The target is a glycosyltransferase family 2 protein from Bacteroidales, possibly just one domain of it: MNMRQPLVSINITTYNSSKFIIETLESAKMQTYQNIELIVSDDSSVDNTVELCRKWIEKNRERFVRCKVITVEKNTGIAANCNRAMNASNGEWIKELAGDDIFLPNCVEDNINYVMAHPEINILFSNMIHFNDTFCQQNIVNNATLHKKLNIFSLWVQKDN

The starting design is a 70-residue minibinder: GESYKLKAKTSEEAFKAIQKVLPFISKRQVMRKFKKAKKNGGKVFVAALSIDENGNDREIIVDLEDEDLN

Modelled complex:
């Protein structure tokens, strides 16, 4: 049964994330879930994080229904950065991700299937700490150098406002 | 997979239960989401999911009571 695909905002918060940000962005692009907007909110990086994000988005914007990059003049801290991304997002559900985290291709789809089956849930926390399911074992081994990035915290907040 | 439900009377109790399923989760981020959910409708009904290396699910569902006794 094909259910309605709510819009999901992938909100990536960045600060001096140049070493890992392209891998983070690629993991968002590779999601099996299609109805995604991408929001990048940078907390005044002093490295080339923002330049990398803008160039990557220029090449990849067709993957997403909408893309936005938010910048500020001074660092404000993670909570304020997250709030700016959330305020800019149009998604019915919000997936928050740090600029050095990676999630597996089926992460958004699986989380959406869960919350659609549990309509009273308004917050979902999930974690892909160890991806040893049979479909993903080879991918986990091939990414061993990024082991800490595979411990992705998934956060869902239903946006009603 | 392991699954159970908890009716929590405080945000601290709810967080500790979630932390057992997701030990690296940020307390500050969890509390921020609780506050937002309370503002939007007063209900906080949260799930925490963890998948181990063998693909076995761990699940907790927390009903955080909104009531403060006067």

The site centres on a target strand running from Ile123 to Ser126, which initially pairs with the binder's second strand. The binder's second helix lies alongside, reaching target Asn83, Met86, Glu96, Leu155 and Val157. Every structure and binding effect here is computed, not measured. All edits are to the binder, each made on the running best.

## Trial 1: position 33

The model suggests that p.Lys33Val leaves affinity far lower than before. In the second helix, binder Lys33 forms a salt bridge with target Glu96 and lies against Ile123, Phe125, Leu155 and Val157. Valine gives up both charge and reach, which may matter here, and no reliable pose emerges.

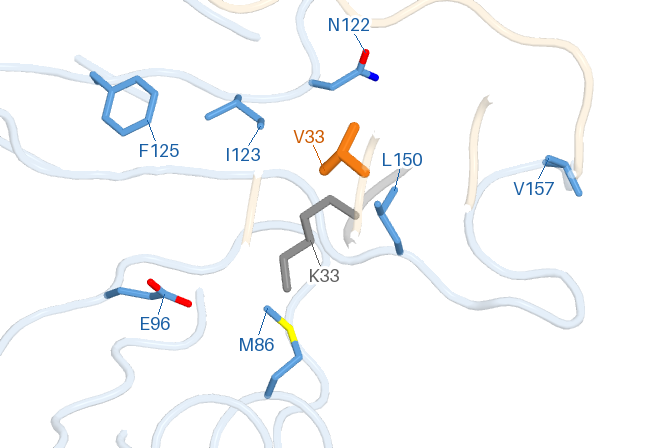
p.Lys33Val near target Glu96, Ile123, Phe125 and Val157, with the old side chain gray, the new one orange and target residues blue. These views use one predicted model apiece and draw its polar contacts as dashes; the text counts only contacts that most of the models share.

## Trial 2: positions 25 and 59

For p.Ile25Met with p.Glu59Tyr, the model predicts severely impaired binding. Binder Ile25, in a loop, rests on target Phe125, while Glu59 on the third strand hydrogen-bonds to target Tyr114. The variant has no dependable placement, and this trial alone cannot separate the edits.

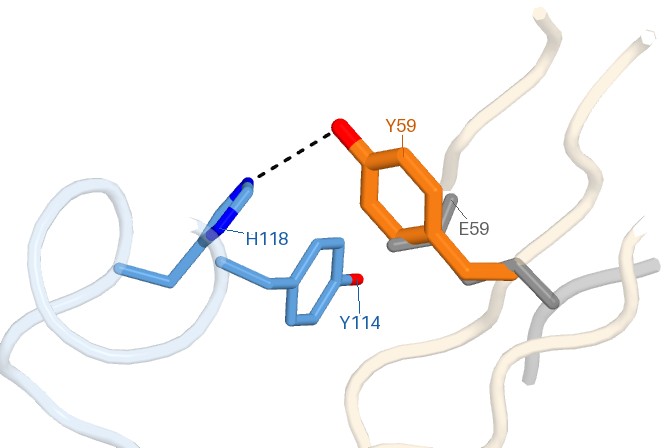
p.Glu59Tyr beside target Tyr114 and His118.

## Trial 3: positions 30 and 46

With p.Val30Ile and p.Val46Ile, the binder is expected to bind more loosely. Both residues still touch target Phe125, and residue 46 keeps Ile123. Binder Ile51 gains a backbone hydrogen bond to target Asn127, but Lys33 loses Phe125. The extra methyl groups may crowd an already filled patch.

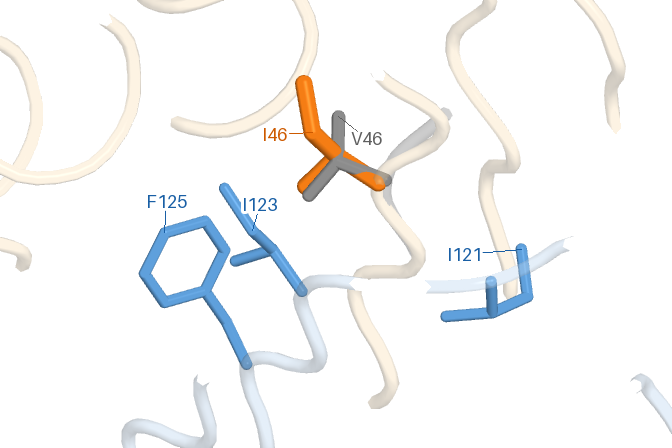
p.Val46Ile with target Ile121, Ile123 and Phe125.

## Trial 4: position 25

With p.Ile25Met alone, the binder likely ranks alongside the running best, which stays. Flexible methionine keeps target Phe125 and also reaches Phe153, without evident benefit. This points to p.Glu59Tyr, alone or in combination, as the problem in trial 2.

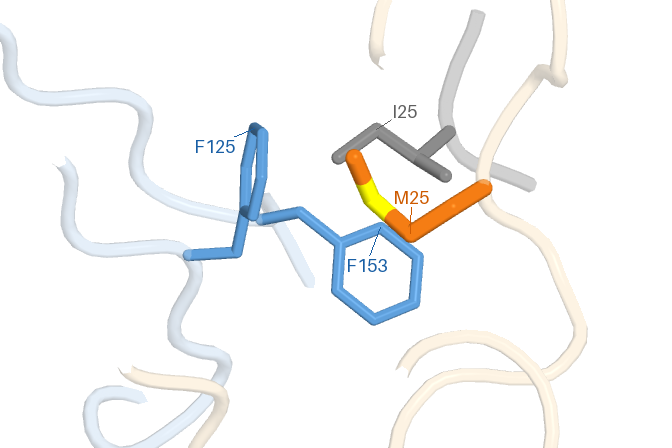
p.Ile25Met with target Phe125 and Phe153.

## Trial 5: position 47

The model suggests that p.Ala47Pro sharply lowers affinity. Binder Ala47 sits in the pairing strand, touching target Tyr114 and Ile121 and making backbone hydrogen bonds with Ile123 and Phe125. Proline has no amide hydrogen to donate, which plausibly explains why no convincing complex forms.

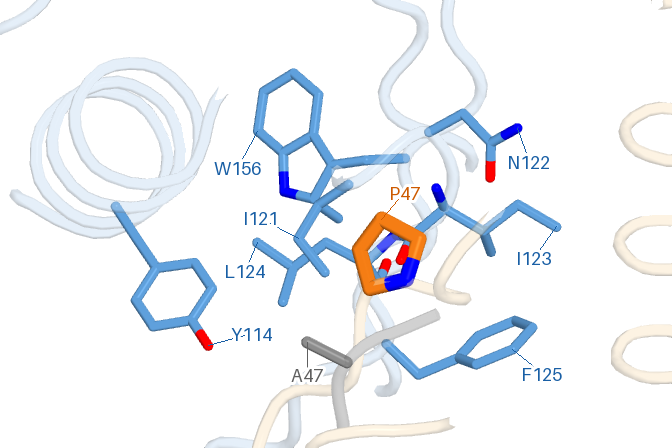
p.Ala47Pro overlaid on the earlier pose, near target Tyr114, Ile123 and Phe125.

## Trial 6: positions 22 and 45

Model output for p.Leu22Arg with p.Phe45Gly shows greatly impaired binding. Binder Leu22, in a loop, lies against target Phe125, Ser126 and Asn127, and Phe45 covers Glu120 and Ile121 while its backbone pairs with Asn122. The pose becomes uncertain. Either a charge beside the aromatic ring or a floppy glycine in the strand could be responsible.

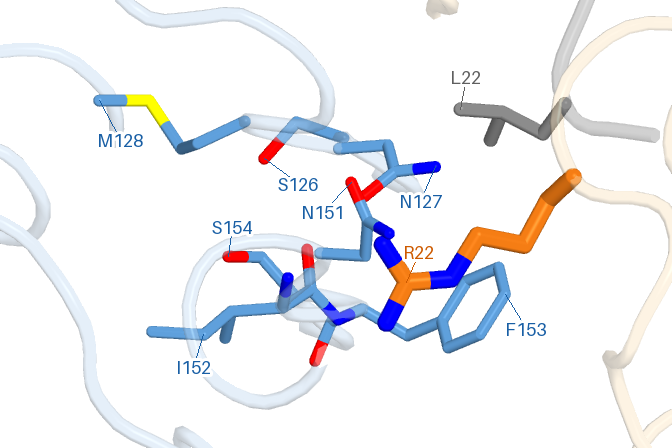
p.Leu22Arg overlaid on the earlier pose, near target Ser126, Asn127 and Phe153.

## Trial 7: position 46

Given p.Val46Tyr, the binder is predicted to hold the target far more loosely. Binder Val46 nestles against target Ile123 and Phe125. Tyrosine is probably too bulky for that space, and the model cannot place the variant with confidence.

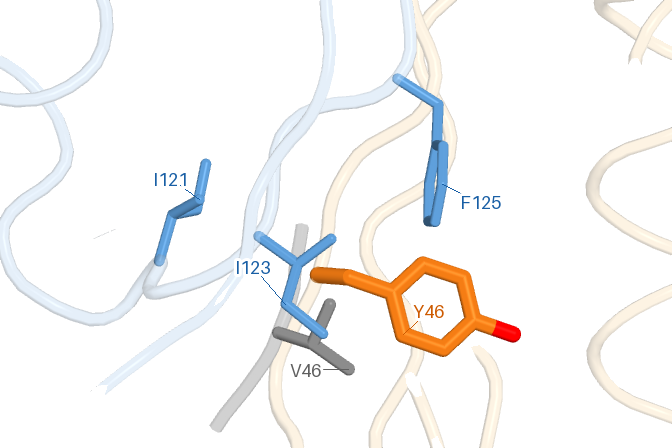
p.Val46Tyr with target Ile121, Ile123 and Phe125.

## Trial 8: positions 45 and 51

With p.Phe45Thr and p.Ile51Thr, the binder likely ranks above the running best, and both edits carry forward. Binder Thr45 retains target Glu120, Ile121 and Asn122 and adds backbone pairing with Ile123. Residue 51 only grazes the loop around target Asn127, before and after, and binder Lys33 loses Phe125. Beta-branched threonine favors strands and may improve the pairing, though neither edit is tested alone.

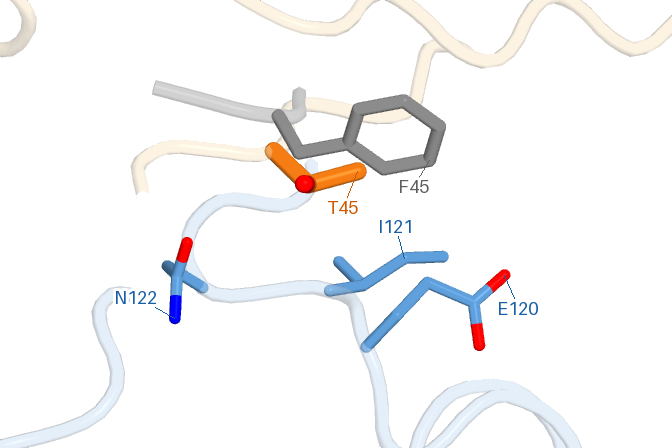
p.Phe45Thr with target Glu120, Ile121 and Asn122.

## Trial 9: positions 44 and 45

The model suggests that p.Val44Ser with p.Thr45Ser leaves affinity much lower. Binder residue 44 still only brushes target Asn122, while Ser45 loses the backbone pairing with Ile123, and Lys33 regains Phe125. Removing neighboring beta-branched side chains may loosen this end of the strand.

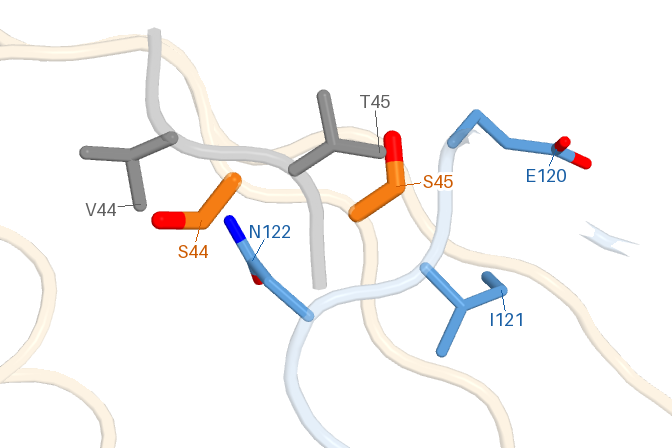
p.Val44Ser and p.Thr45Ser with target Glu120, Ile121 and Asn122.

## Trial 10: position 48

For p.Ala48Val, the prediction is impaired binding. Like alanine, valine at this strand position hardly reaches target Phe125. The pose shifts, and binder Leu22 loses target Ser126. In this design, the added bulk seems to move the binder without improving the packing.

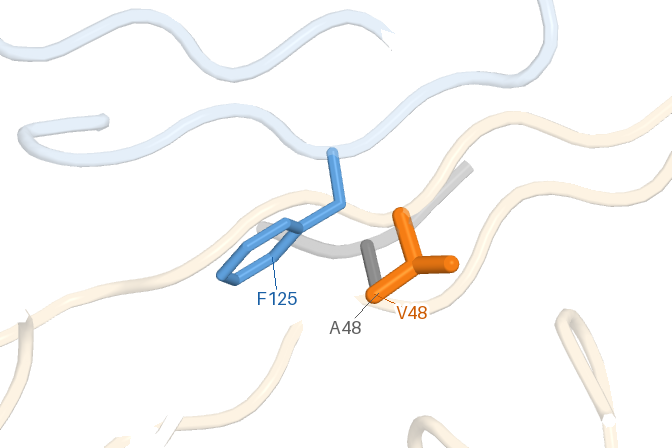
p.Ala48Val beside target Phe125.

## Trial 11: positions 36 and 43

Once p.Lys36Pro and p.Lys43Tyr are introduced, modelled binding is far weaker. In the running best, binder Lys36 only skims target Asn83 and Met86, and Lys43 skims Asn122. Those light contacts hardly explain the loss of a credible pose. Proline may distort the second helix, but the edits are not separated.

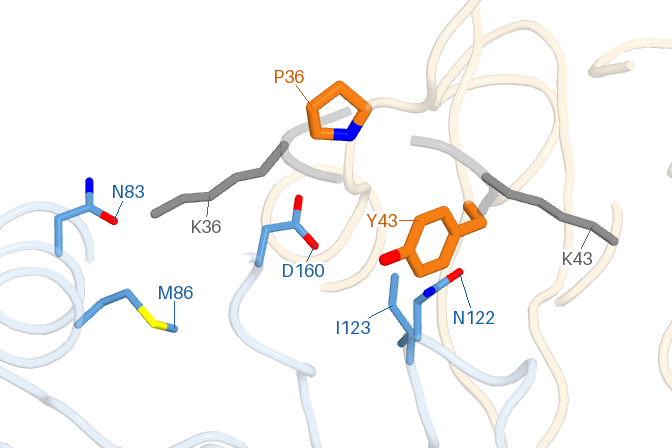
p.Lys36Pro and p.Lys43Tyr overlaid on the earlier pose, near target Asn83, Met86 and Asn122.

## Trial 12: positions 33 and 47

With p.Lys33Ile and p.Ala47Pro, the binder likely ranks far below the running best. The edits remove binder Lys33's salt bridge to target Glu96 and compromise backbone pairing with Ile123 and Phe125, and no reliable pose results. Proline alone was enough in trial 5, so this says little about isoleucine.

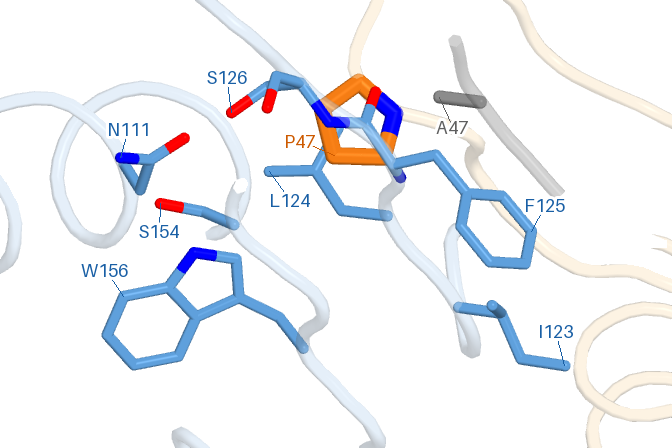
p.Ala47Pro overlaid on the earlier pose, near target Ile123, Leu124 and Phe125.

## Trial 13: positions 33 and 44

The model suggests that p.Lys33Val with p.Val44Leu leaves affinity far higher, and this becomes the running best. Binder Val33 keeps target Leu155 and Val157 and adds Ile123, a good hydrophobic match. Its salt bridge is gone, but binder Arg32 now pairs with target Glu96 and touches Cys82. Leu44 settles against target Asn122, binder Phe34 gains Ile123, and Leu22 loses Ser126.

The same valine fared badly in trial 1, so its effect apparently depends on context: Leu44, the threonines from trial 8, or both.

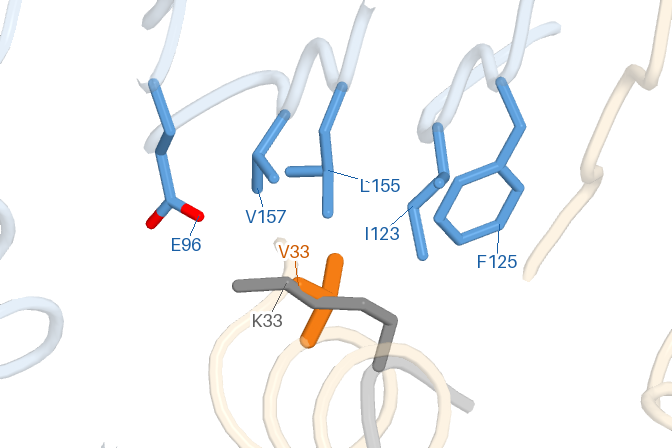
p.Lys33Val with target Glu96, Ile123, Leu155 and Val157.

## Trial 14: position 11

Model output for p.Ser11Glu indicates heavily impaired binding. Neither side chain at this first-helix position makes lasting target contact, yet the pose shifts. Binder Ile18 and Val30 leave target Phe125 and Arg32 leaves Ala79, while Gln29 reaches Phe125 and Arg28 meets Ile78 and Glu96. The contacts do not reveal why this edit moves the binder.

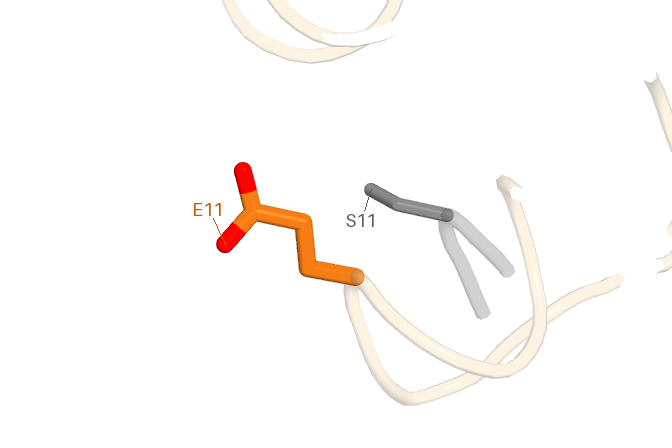
p.Ser11Glu with the old binder overlaid on the new pose and no target residue close enough to draw.

## Trial 15: positions 38 and 49

With p.Lys38Ala and p.Leu49Phe, the binder is expected to bind about as before, and neither is kept. Binder loop residue 38 loses its packing and backbone bond with target Gln158. Phe49 trades target Leu124 and Ser126 for Met128 but keeps Tyr114 and the backbone pairing with Phe125 and Asn127. Binder Leu22 regains Ser126 and Val33 reaches Phe125, so gains and losses may cancel.

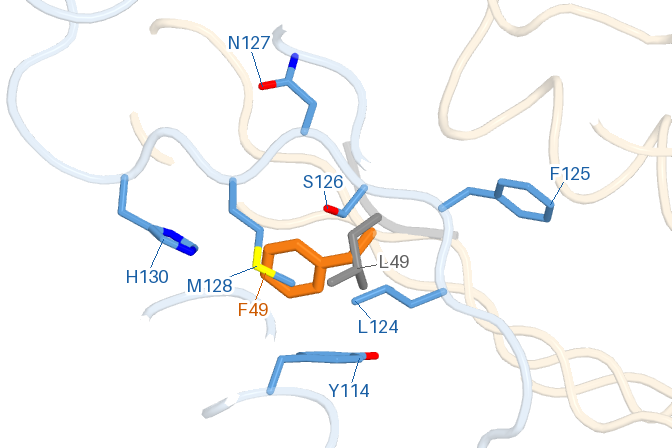
p.Leu49Phe with target Tyr114, Leu124, Ser126 and Met128.

## Trial 16: positions 29 and 37

With p.Gln29Ile and p.Ala37Gly, the binder likely ranks below the running best. Helix residue 29 swaps a faint contact with target Glu96 for one with Leu155. Binder Ala37 rests on target Ile123, which glycine only brushes. Although binder Val33 gains Phe125, Phe34 loses Ile123 and Lys36 loses Asn83. Thinner packing around Ile123 is a plausible cause, with neither edit isolated.

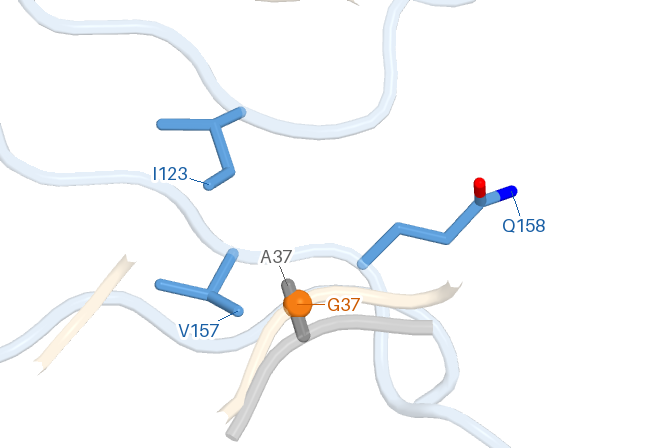
p.Ala37Gly with target Ile123, Val157 and Gln158.

## Trial 17: position 50

The model suggests that p.Ser50Pro greatly reduces affinity. Binder Ser50 scarcely meets target Asn127, but it directly follows Leu49, whose backbone pairs with the target. Proline probably distorts the strand here, and no trustworthy pose remains.

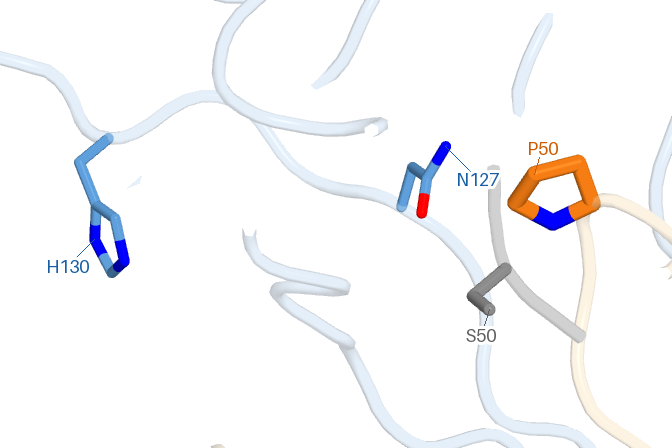
p.Ser50Pro near target Asn127 and His130.

## Trial 18: position 49

For p.Leu49Thr, predicted binding is essentially unaltered, so leucine stays. Threonine gives up packing against target Leu124 and Ser126 but hydrogen-bonds to Ser126, keeping Tyr114 and the backbone pairing. Together with trial 15, this suggests that the backbone matters more here than the side chain.

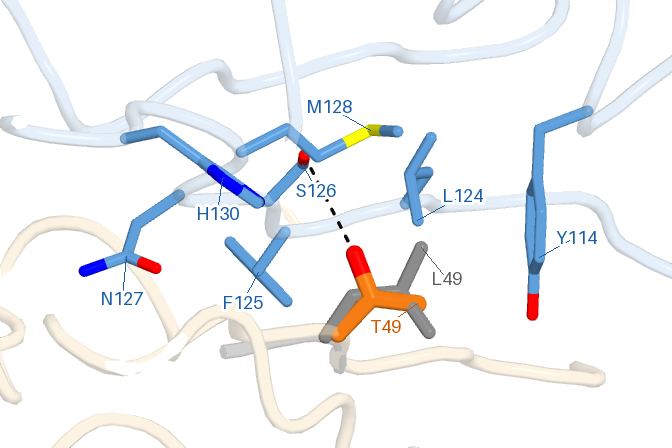
p.Leu49Thr with target Tyr114, Leu124 and Ser126.

## Trial 19: position 48

Once p.Ala48Val is made on the current running best, the binder is predicted to bind more tightly, and the edit is kept. Valine now sits firmly against target Phe125, which alanine only grazes. Binder Lys38 gains a backbone hydrogen bond to target Asn122, and Asn40 bonds to Asn122 and the Glu120 backbone. Only Val33 and Leu44 distinguish this background from trial 10, so they presumably seat the binder in a way that accommodates valine.

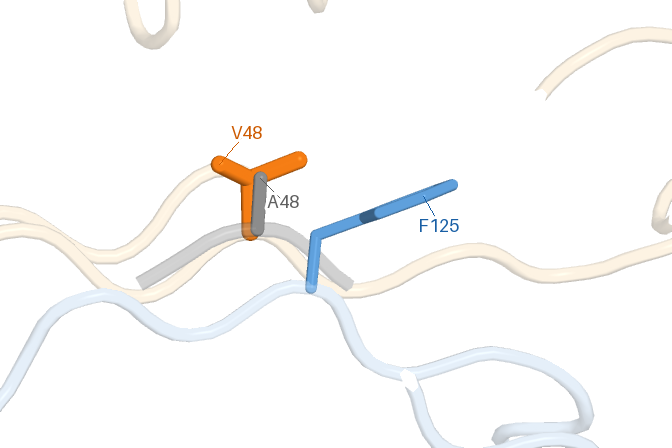
p.Ala48Val beside target Phe125.

## The resulting design

The best design overall carries p.Lys33Val, p.Val44Leu, p.Phe45Thr, p.Ala48Val and p.Ile51Thr. Its interface is modelled with confidence, and it is predicted to bind far better than the starting design.

Its sequence is: GESYKLKAKTSEEAFKAIQKVLPFISKRQVMRVFKKAKKNGGKLTVAVLSTDENGNDREIIVDLEDEDLN

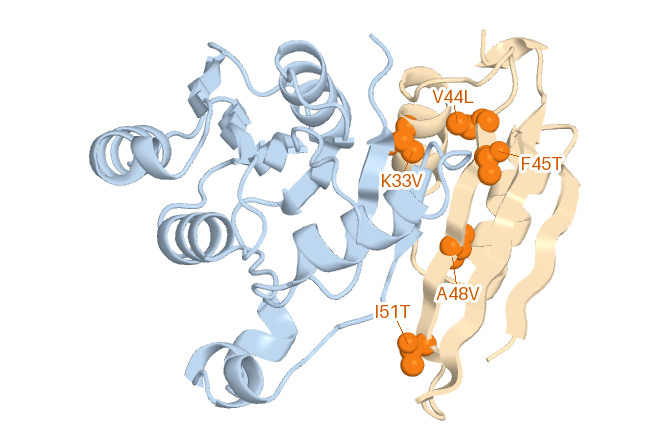
The final complex, with the target pale blue, the binder pale orange and side chains that differ from the start as orange spheres.

## What this target wants

The predictions favor an unbroken binder strand, with positions 45, 47 and 49 pairing along the target backbone from Asn122 to Asn127. Threonine at 45 and alanine at 47 suit it, while 49 accepts leucine, threonine or, in the pair tested, phenylalanine.

They also favor closely fitted hydrophobic packing. Binder Ile18, Leu22, Ile25, Val30, Val46 and Val48 surround target Phe125, while Val33, Phe34, Ala37, Leu44 and Val46 cover Ile123. Polar partners line the edges: binder Arg32 for target Glu96 and Asn83, Asn40 for Asn122, and Glu59 for Tyr114.

They disfavor proline at 47 or 50, tyrosine at 46 and probably 59, serines at 44 and 45 together, and glutamate at 11. Valine at 33 or 48 is favored only in the right company, so an edit that scores poorly in one design can be worth revisiting after its neighbors change.